Substitutions at an antibody interface with DNA-damage-inducible protein I

A phenylalanine, set on a helix rich in glutamates, marked the site studied on DNA-damage-inducible protein I from Gammaproteobacteria. The binder was an antibody Fv. All structures and binding effects described here were computed, not measured.

Target sequence: MRVEMIVKADGLPKDKFSLIEPEIQRRLSVIDPDVRVRIRKGENNHLEIMDKSKDNREKAHEILEEMFNEADEWLYN

Starting Fv: VH: QVQLVQSGAEVKKPGASVKVSCKASGYNFIYHSMNWVRQAPRQGLEWMGMISVIFNRPRYAQKFKDRVTMTRDTSTSTVYMELSSLRSEDTAVYYCAREPSVGGPKGLMSYWGQGTLVTVSS VL: DIVMTQTPLSLSVTPGQPASISCRSSESLLLSNGNSALYWYLHKPGQPPQLLIYLASNRASGVPDRFSGSGSGTDFTLKISRVEAEDVGVYYCMQGFEVPRTFGGGTKVEIK

In silico complex, binder last:
């Protein structure tokens, strides 16, 4: 699995950006322990999940949505 | 101040479609999801679906999945709900409601649009 | 889908008397942080629903302290210590634990 993400950095604390990639990798490891994650800052948010399995892509979307919903636990803490 | 301003009331015939807009202001649009909830006359609140703005990912109640489309436009901070193949029982007030998607309590709908009356009649 | 069951369907209350509304979910709403994803709304015709209680027990901003929520997991209660004329409307519980979000059937509160 490969994940590419662009995050619009407005409203994100400057020193917190570096926390996002490890958290994605940790949470998606339940699907694919060799998941490759690339994240950068940009003008618009973008998420692309590349995997041969549609079920894996759907599971990854659900995991990432829950991860960001839980941001108070790992990003803003 | 957070505001959700919906498009005006509409009168439609059976078999037509309606597209309701919800323009957001006063917060970071992409860090919240938008829910759509309706109430038909003498009925309870009915959740129709939501769209994750950050992920551009809609999810629909089973009842509506074949007739509803939810979209967003980040350049105008606007969410749309389109309901097709309208029936008389689709006569209702339609609300948009904001939910946190990056932090905050999941499912929390503290800010609501003013509502859009859609009347389906012959 | 999580089914939300409210009781009673309606209440007729003498002004100044307490009211109690029950909400039961078909599955646990308990989150990993110990909160329950349960919300209470008051809906009056011609107005949007108003959030009263979030995460089972927290009063929303501007909600009078006569409103209180309690419960965890599957069983929840909204209490109004002294019902006032402005409290008339239909009360809904809603679960935010999973998608689809689901509402209870509502409880109509009226003044005798």
């Amino acid at each position: 699995m490969r994940v590419e993400m662009i995050v619009k950095a407005d409203g994100l604390p400057k020193d917190k950006f570096s926390l996002i990639e490890p958290e994605i990798q940790r949470r998606l490891s339940v699907i694919d322990p060799d998941v490759r994650v690339r994240i950068r800052k940009g003008e618009n948010n973008h998420l692309e999940i590349m995997d041969k399995s549609k079920d894996n892509r759907e599971k990854a979307h659900e995991i990432l949505e829950e991860m960001f919903n839980e941001a108070d636990e790992w990003l803003y803490n | 101040q957070v505001q959700l301003v919906q498009s005006g009331a509409e009168v439609k015939k059976p078999g037509a479609s309606v597209k309701v807009s919800c323009k957001a202001s006063g917060y970071n649009f992409i860090y919240h999801s938008m829910n759509w909830v309706r109430q038909a006359p003498r009925q309870g609140l009915e959740w129709m679906g939501m769209i994750s703005v950050i992920f551009n990912r809609p999810r629909y109640a089973q009842k509506f999945k074949d007739r509803v489309t939810m979209t967003r436009d980040t350049s105008t901070s606007t969410v749309y709900m389109e309901l097709s193949s309208l029936r008389s029982e689709d006569t209702a007030v339609y609300y948009c409601a904001r939910e946190p998607s990056v932090g905050g309590p999941k499912g929390l709908m503290s800010y609501w649009g003013q509502g859009t009356l859609v009347t389906v009649s012959s | 889908d999580i089914v939300m069951t409210q009781t009673p369907l309606s209440l007729s209350v003498t002004p100044g008397q307490p009211a109690s509304i029950s909400c039961r979910s078909s599955e646990s709403l308990l989150l990993s942080n110990g909160n329950s994803a349960l919300y209470w709304y008051l809906h009056k015709p011609g107005q949007p629903p108003q959030l009263l209680i979030y995460l089972a027990s927290n009063r929303a901003s501007g909600v009078p302290d006569r409103f209180s929520g309690s419960g965890s997991g599957t069983d929840f209660t909204l209490k109004i210590s002294r019902v006032e004329a402005e409290d008339v409307g239909v009360y809904y519980c809603m679960q935010g634990f999973e998608v689809p979000r689901t509402f209870g059937g509502g409880t109509k509160v009226e003044i005798k």

Residues were numbered sequentially along each chain, not by an antibody scheme. Each mutant was made from, and compared with, the best design so far, termed the incumbent.

Heavy-chain p.Ile30Glu replaced a CDR-H1 isoleucine that rested against target Lys8. It was likely an improvement, and became the incumbent. The glutamate formed a salt bridge with that lysine and a hydrogen bond to target Asn45, suggesting that a carboxylate suited this polar patch better than a hydrocarbon.

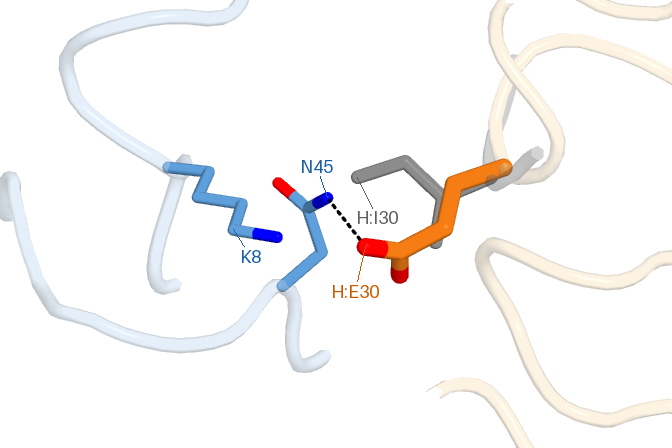
Heavy-chain p.Ile30Glu with target Lys8 and Asn45, showing the old side chain in gray, the new in orange and target residues in blue. These views use one predicted model apiece and draw its polar contacts as dashes; a bond that most other predictions lack is treated as absent in the text.

Heavy-chain p.Tyr31Leu + p.Gly103Ser altered a CDR-H1 tyrosine and a CDR-H3 glycine, hydrogen-bonded to the target backbone at Gly11 and Phe68, respectively. Probably, the pair left the Fv binding far less tightly. No reliable complex emerged, so contacts could not explain the loss.

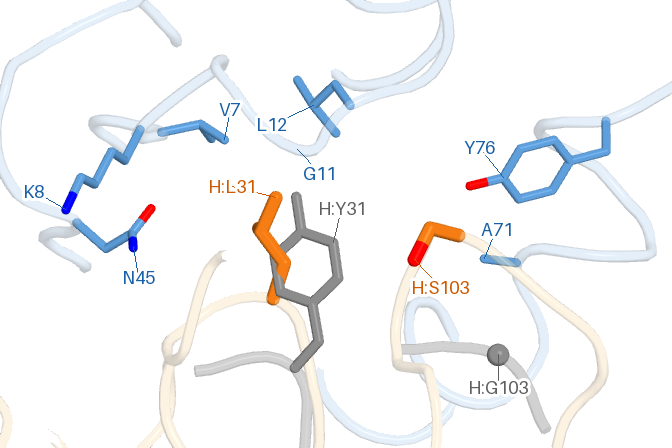
Heavy-chain p.Tyr31Leu + p.Gly103Ser, with target residues including Gly11, Leu12, Ala71 and Tyr76.

Heavy-chain p.Arg59Phe + p.Ser101Asn replaced a CDR-H2 arginine salt-bridged to target Glu65 and a CDR-H3 serine that shared a backbone hydrogen bond with target Asn69. Predicted affinity was greatly diminished versus the incumbent. The mutant could not be placed with confidence; losing a positive charge beside the acidic helix was one possible cause.

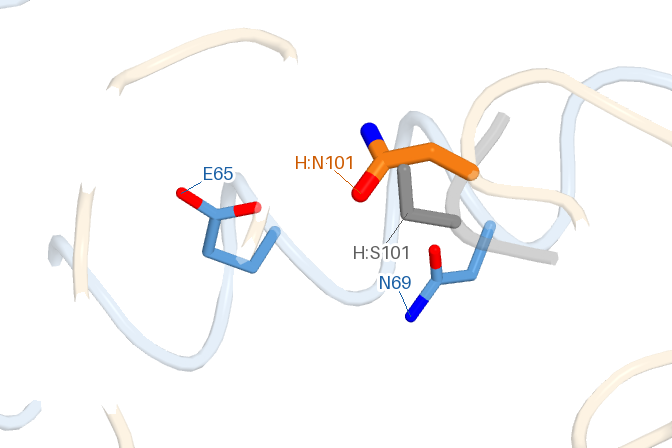
Heavy-chain p.Ser101Asn with target Glu65 and Asn69.

In heavy-chain p.Ser33Thr + p.Pro100Ser + p.Gly103Asn, the original CDR-H1 serine had no lasting contact, while in CDR-H3 the proline grazed target Asn69 and the glycine bonded to the backbone of target Phe68. On this prediction, the combination would make binding much stronger, and it became the incumbent. The Fv shifted: its Thr33 hydrogen-bonded to target Asn69 through both backbone and side chain, its Asn103 backbone bonded to target Glu73, and its Ser100 stayed peripheral. Heavy-chain Tyr31 left target Gly11 for Phe68 and the Asn69 backbone. This new seating plausibly explained the gain, which could not be credited to any one substitution.

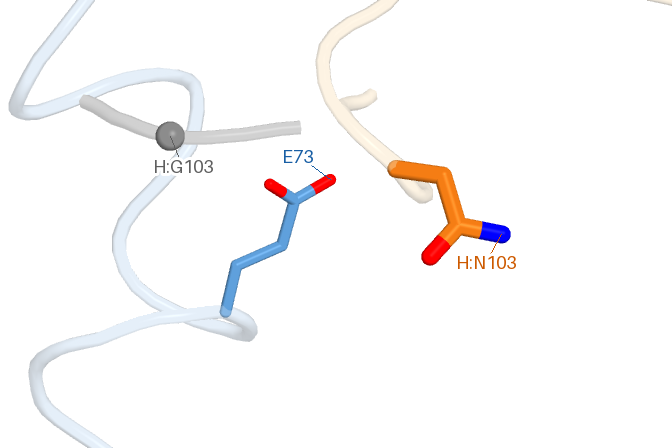
Heavy-chain p.Gly103Asn with target Glu73, the old binder laid onto the new pose.

Heavy-chain p.Thr33Asp exchanged the threonine now bonded to target Asn69. Against the target, it made for a far worse predicted binder. No trustworthy arrangement was found, although a carboxylate might have been repelled by the glutamates of the helix.

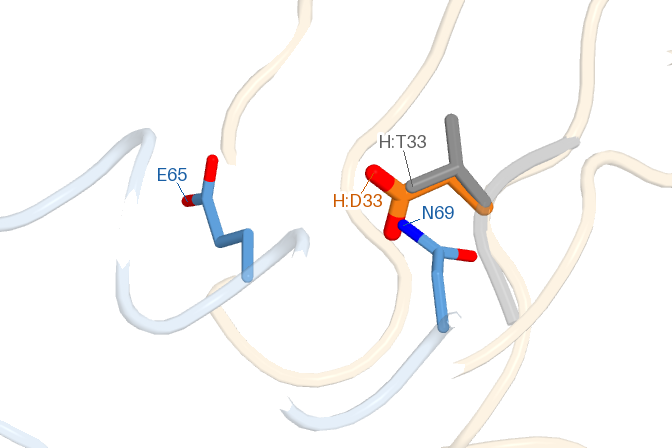
Heavy-chain p.Thr33Asp laid onto the earlier pose, with target Glu65 and Asn69.

Heavy-chain p.Ile54Thr + p.Phe55His + p.Glu99Leu involved a CDR-H2 isoleucine lying against target Asn45 and Phe68, the adjacent phenylalanine against target Met5, His46 and Leu47, and a CDR-H3 glutamate just reaching target Asn69. It was likely a major setback. The binding mode was unresolved, but more polar CDR-H2 residues may have covered the target's hydrophobic patch poorly.

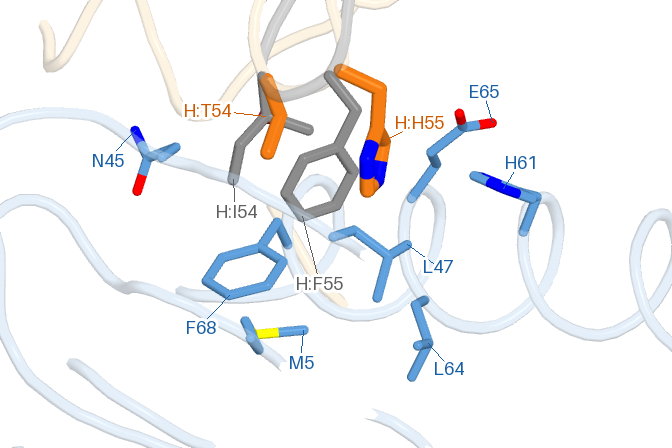
Heavy-chain p.Ile54Thr + p.Phe55His laid onto the earlier pose, with target residues including Met5, Asn45, Leu47 and Phe68.

Heavy-chain p.Tyr31Lys removed a ring nestled among target Phe68, Ala71, Leu75 and Tyr76. Probably, it left the Fv binding much less tightly. The lysine lay against target Asn69 instead, the Fv moved, and heavy-chain Glu30 lost its salt bridge to target Lys8. A flexible, charged chain apparently could not replace the ring in this nonpolar setting.

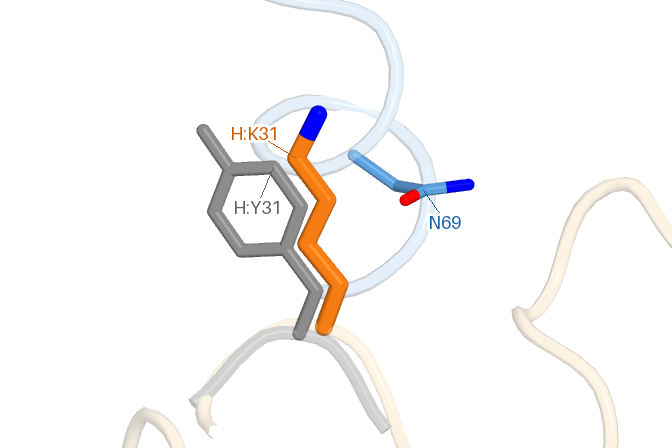
Heavy-chain p.Tyr31Lys with target Asn69, the old binder laid onto the new pose.

Heavy-chain p.His32Tyr + p.Phe55Tyr + p.Arg57His changed a CDR-H1 histidine touching target Asn69, the phenylalanine on the target's strands, and a CDR-H2 arginine that met target His61 and salt-bridged to Glu65. Predicted affinity was roughly retained, and the incumbent stood. Heavy-chain Tyr32 and His57 hydrogen-bonded to target Asp72 and Glu65, respectively, while heavy-chain Tyr55 still covered target His46 and Leu47. The preserved ring and new bonds may have offset the lost salt bridge.

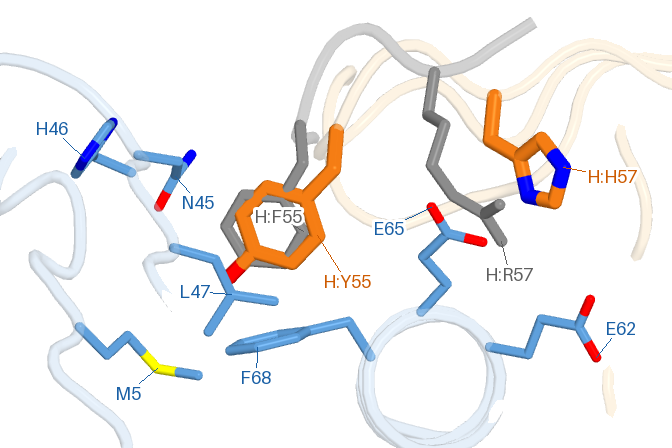
Heavy-chain p.Phe55Tyr + p.Arg57His, with target residues including Asn45, His46, Leu47 and Glu65.

Heavy-chain p.Ser100Gly + p.Pro105Ser affected a CDR-H3 serine that skimmed target Asn69 and a proline with no stable partner. On this prediction, the pair would make binding stronger, and both were carried forward. The glycine still only skimmed that asparagine, and the new serine brushed target Glu66 and Glu70. Such light contacts did not explain the gain; a freer loop backbone was a possibility.

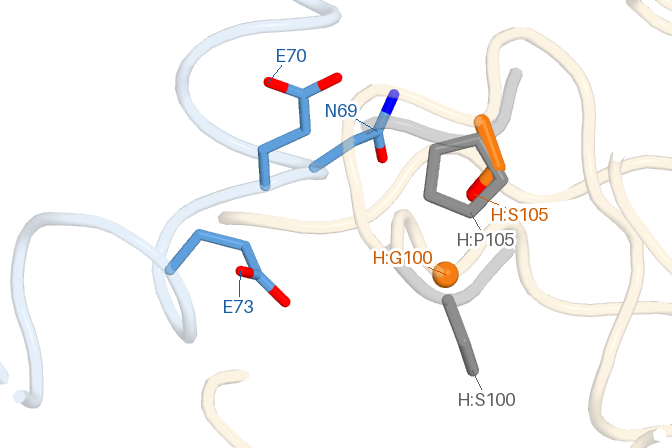
Heavy-chain p.Ser100Gly + p.Pro105Ser with target Asn69, Glu70 and Glu73.

Heavy-chain p.Phe55Arg + p.Asn103Pro + p.Lys106Thr replaced the ring covering target Met5, Asn45, His46, Leu47 and Phe68, along with a CDR-H3 asparagine near target Glu73 and a lysine against target Glu66. Against the target, it was expected to make for a far worse binder. No dependable complex was obtained. Charge in the hydrophobic patch was a plausible cause, though inseparable from the CDR-H3 changes.

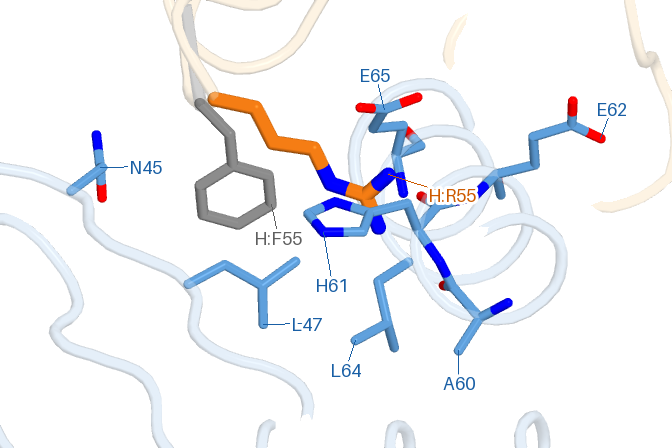
Heavy-chain p.Phe55Arg laid onto the earlier pose, with target residues including Leu47, His61, Leu64 and Glu65.

Heavy-chain p.Ile54Thr + p.Arg57Leu + p.Gly104Arg altered the isoleucine on target Asn45 and Phe68, an arginine paired with target Glu65, and a CDR-H3 glycine grazing target Glu70. It was likely a large setback. The threonine kept the isoleucine's partners, but the leucine touched target His61 without any salt bridge. The new arginine reached target Glu70 and Glu73 yet also approached target Arg26 and Arg27. Lost attraction, added repulsion and reduced hydrophobicity could each have contributed.

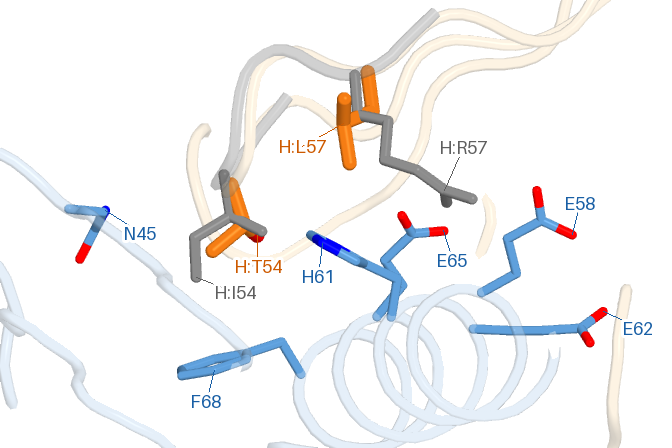
Heavy-chain p.Ile54Thr + p.Arg57Leu, with target residues including Asn45, His61, Glu65 and Phe68.

Heavy-chain p.Lys106Arg exchanged the lysine resting on target Glu66. Probably, it left the Fv binding about as tightly, and it was not kept. The arginine met the same glutamate, consistent with either long, basic side chain serving there.

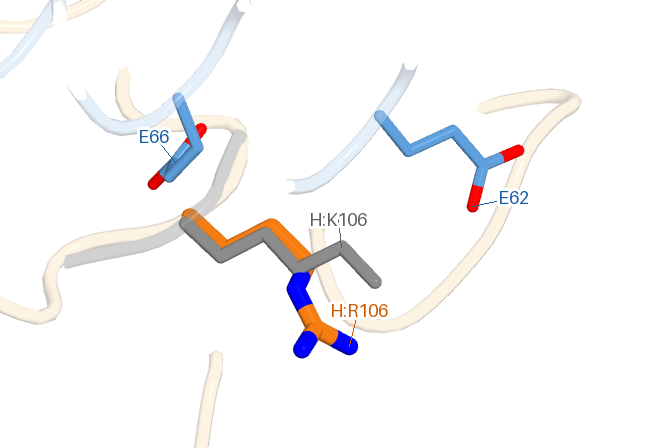
Heavy-chain p.Lys106Arg with target Glu62 and Glu66.

Heavy-chain p.Glu30Gln + p.Phe55Val changed the glutamate bonded to target Lys8 and Asn45, and the ring spanning the target's strands and Phe68. Computed affinity was sharply diminished versus the incumbent. The glutamine kept the hydrogen bond but not the salt bridge, while the valine reached only target Leu47 and Glu65. Both the missing charge and the smaller nonpolar surface may have mattered.

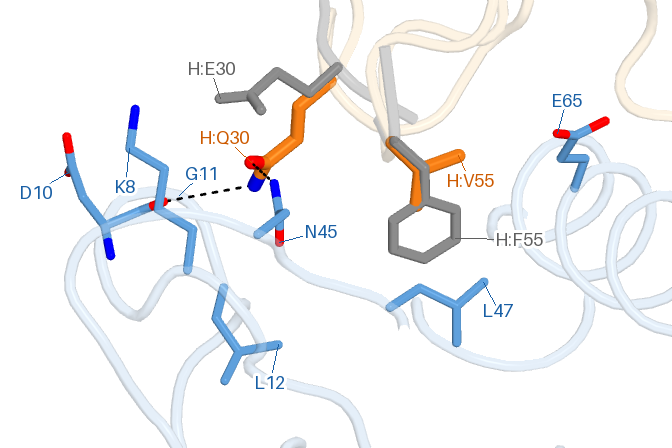
Heavy-chain p.Glu30Gln + p.Phe55Val, with target residues including Lys8, Asn45, Leu47 and Glu65.

Heavy-chain p.Val102Lys + p.Asn103Arg + light-chain p.Phe97Tyr replaced two CDR-H3 residues at the fringe of target Glu73 and a CDR-L3 residue without persistent contact. On this prediction, the set would make binding little different, so the incumbent remained. The lysine stayed marginal and the tyrosine disengaged. The arginine lay against target Glu73 but near target Arg27, where attraction and repulsion perhaps cancelled.

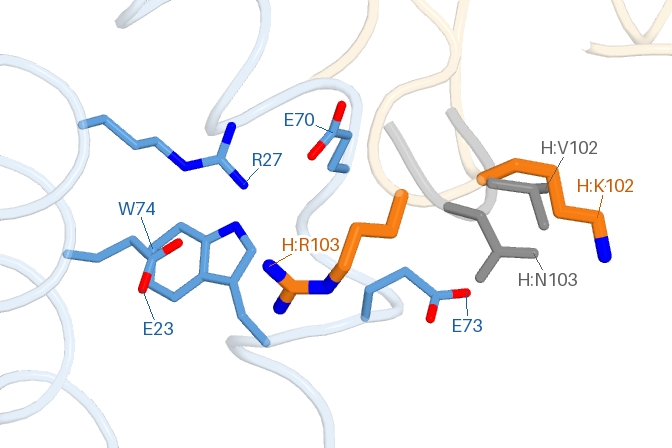
Heavy-chain p.Val102Lys + p.Asn103Arg, with target residues including Arg27, Glu70 and Glu73.

Heavy-chain p.Ser101Asn, this time alone, replaced a serine lying against target Asn69 and Glu70. It made for an essentially unchanged predicted binder and was not adopted. The asparagine hydrogen-bonded to target Glu73, apparently an even trade. This cast suspicion on heavy-chain p.Arg59Phe in the earlier pairing, although the Fv had since shifted.

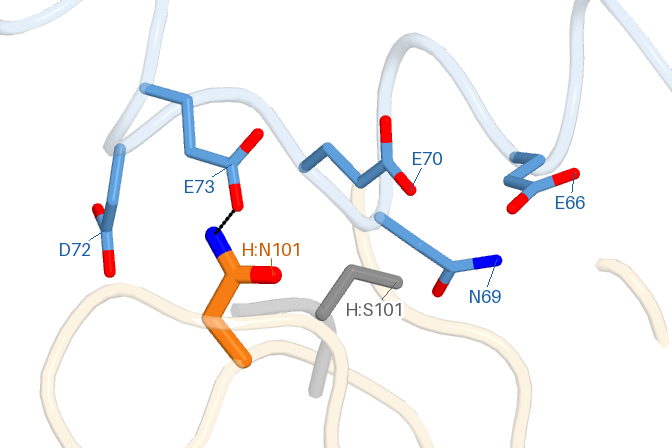
Heavy-chain p.Ser101Asn, with target residues including Asn69, Glu70 and Glu73.

Heavy-chain p.Ile54Arg + p.Arg59Lys + p.Ser105Arg changed the isoleucine on target Asn45 and Phe68, the arginine bridging target Glu62 and Glu65, and the serine brushing target Glu66 and Glu70. It was likely a severe setback. The lysine preserved both salt bridges and heavy-chain Arg105 hardly engaged. Heavy-chain Arg54 hydrogen-bonded to target Asn45 but brought charge against Phe68, and heavy-chain Ser52 lost its bond to target Glu65. A poor fit at position 54 seemed the likeliest explanation, but was not isolated.

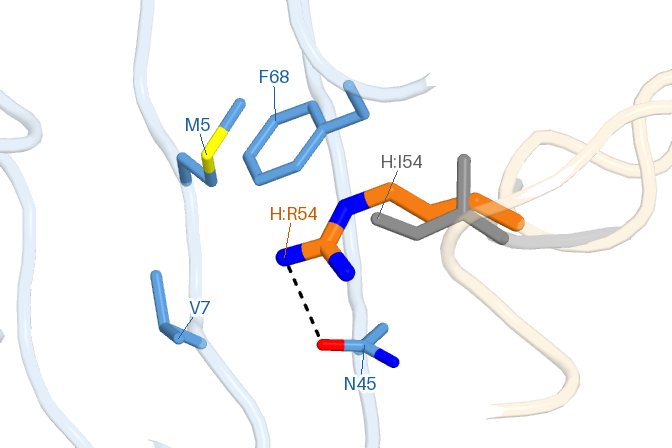
Heavy-chain p.Ile54Arg with target Met5, Val7, Asn45 and Phe68.

Heavy-chain p.Gly104Asp added a side chain where glycine had scarcely reached target Glu70. Probably, it left the Fv binding about as tightly, and the incumbent was retained. The aspartate only grazed target Asp72. Hydrogen bonds to target Asn69 passed from heavy-chain Thr33 to heavy-chain His32 and Gly100, seemingly a balanced exchange.

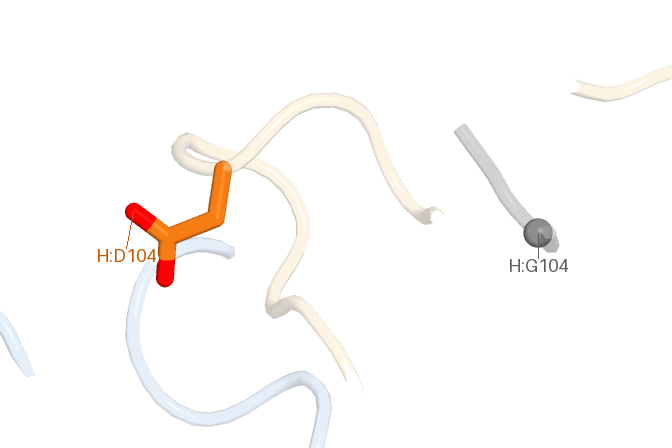
Heavy-chain p.Gly104Asp, the old binder laid onto the new pose, with no target residue close enough to draw.

Heavy-chain p.Tyr31Gly + light-chain p.Val99Arg replaced the ring among target Phe68, Ala71, Leu75 and Tyr76, and a CDR-L3 valine with no regular partner. Predicted affinity was greatly diminished versus the incumbent. The glycine made only faint contact with target Phe68 and Asn69, while the arginine met target Glu62 and salt-bridged to Glu65. The new ion pair apparently could not compensate for the missing ring.

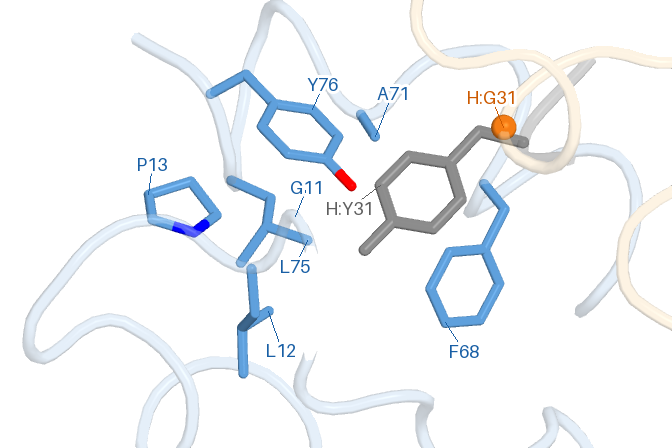
Heavy-chain p.Tyr31Gly, with target residues including Phe68, Ala71, Leu75 and Tyr76.

The best design overall differed from the start by heavy-chain p.Ile30Glu + p.Ser33Thr + p.Pro100Gly + p.Gly103Asn + p.Pro105Ser. It was predicted to bind far better, through a confidently modelled interface.

Final Fv: VH: QVQLVQSGAEVKKPGASVKVSCKASGYNFEYHTMNWVRQAPRQGLEWMGMISVIFNRPRYAQKFKDRVTMTRDTSTSTVYMELSSLRSEDTAVYYCAREGSVNGSKGLMSYWGQGTLVTVSS VL: DIVMTQTPLSLSVTPGQPASISCRSSESLLLSNGNSALYWYLHKPGQPPQLLIYLASNRASGVPDRFSGSGSGTDFTLKISRVEAEDVGVYYCMQGFEVPRTFGGGTKVEIK

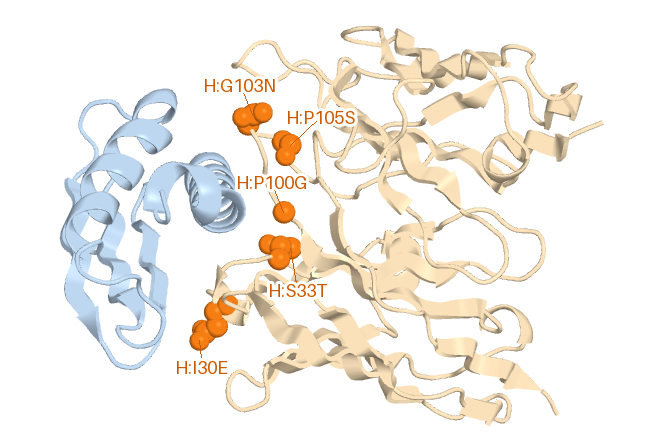
The final complex, with the target in pale blue, the binder in pale orange and side chains differing from the start as orange spheres.

The predictions favored a heavy-chain interface built around target Phe68. They favored an aromatic residue at heavy-chain position 31, facing target Phe68, Ala71, Leu75 and Tyr76, and another at 55, over target Met5 and Leu47, with a hydrophobic isoleucine at 54. The evidence for positions 54 and 55 came only from combined substitutions.

Around this core, the preferred heavy chain offered an acid at position 30 for target Lys8, hydrogen-bonding groups such as its Thr33 for target Asn69, and basic residues at 57 and 59 for the patch of target Glu62 and Glu65, although histidine at 57 was tolerated in one combination. CDR-H3 was more permissive, and did best with glycine at 100 and serine at 105 together. The predictions argued against removing the ring at heavy-chain position 31 or placing an acid at 33 and, less directly, against small or charged residues at 54 and 55, nonpolar residues at 57 and 59, and an arginine at 104 near target Arg26 and Arg27.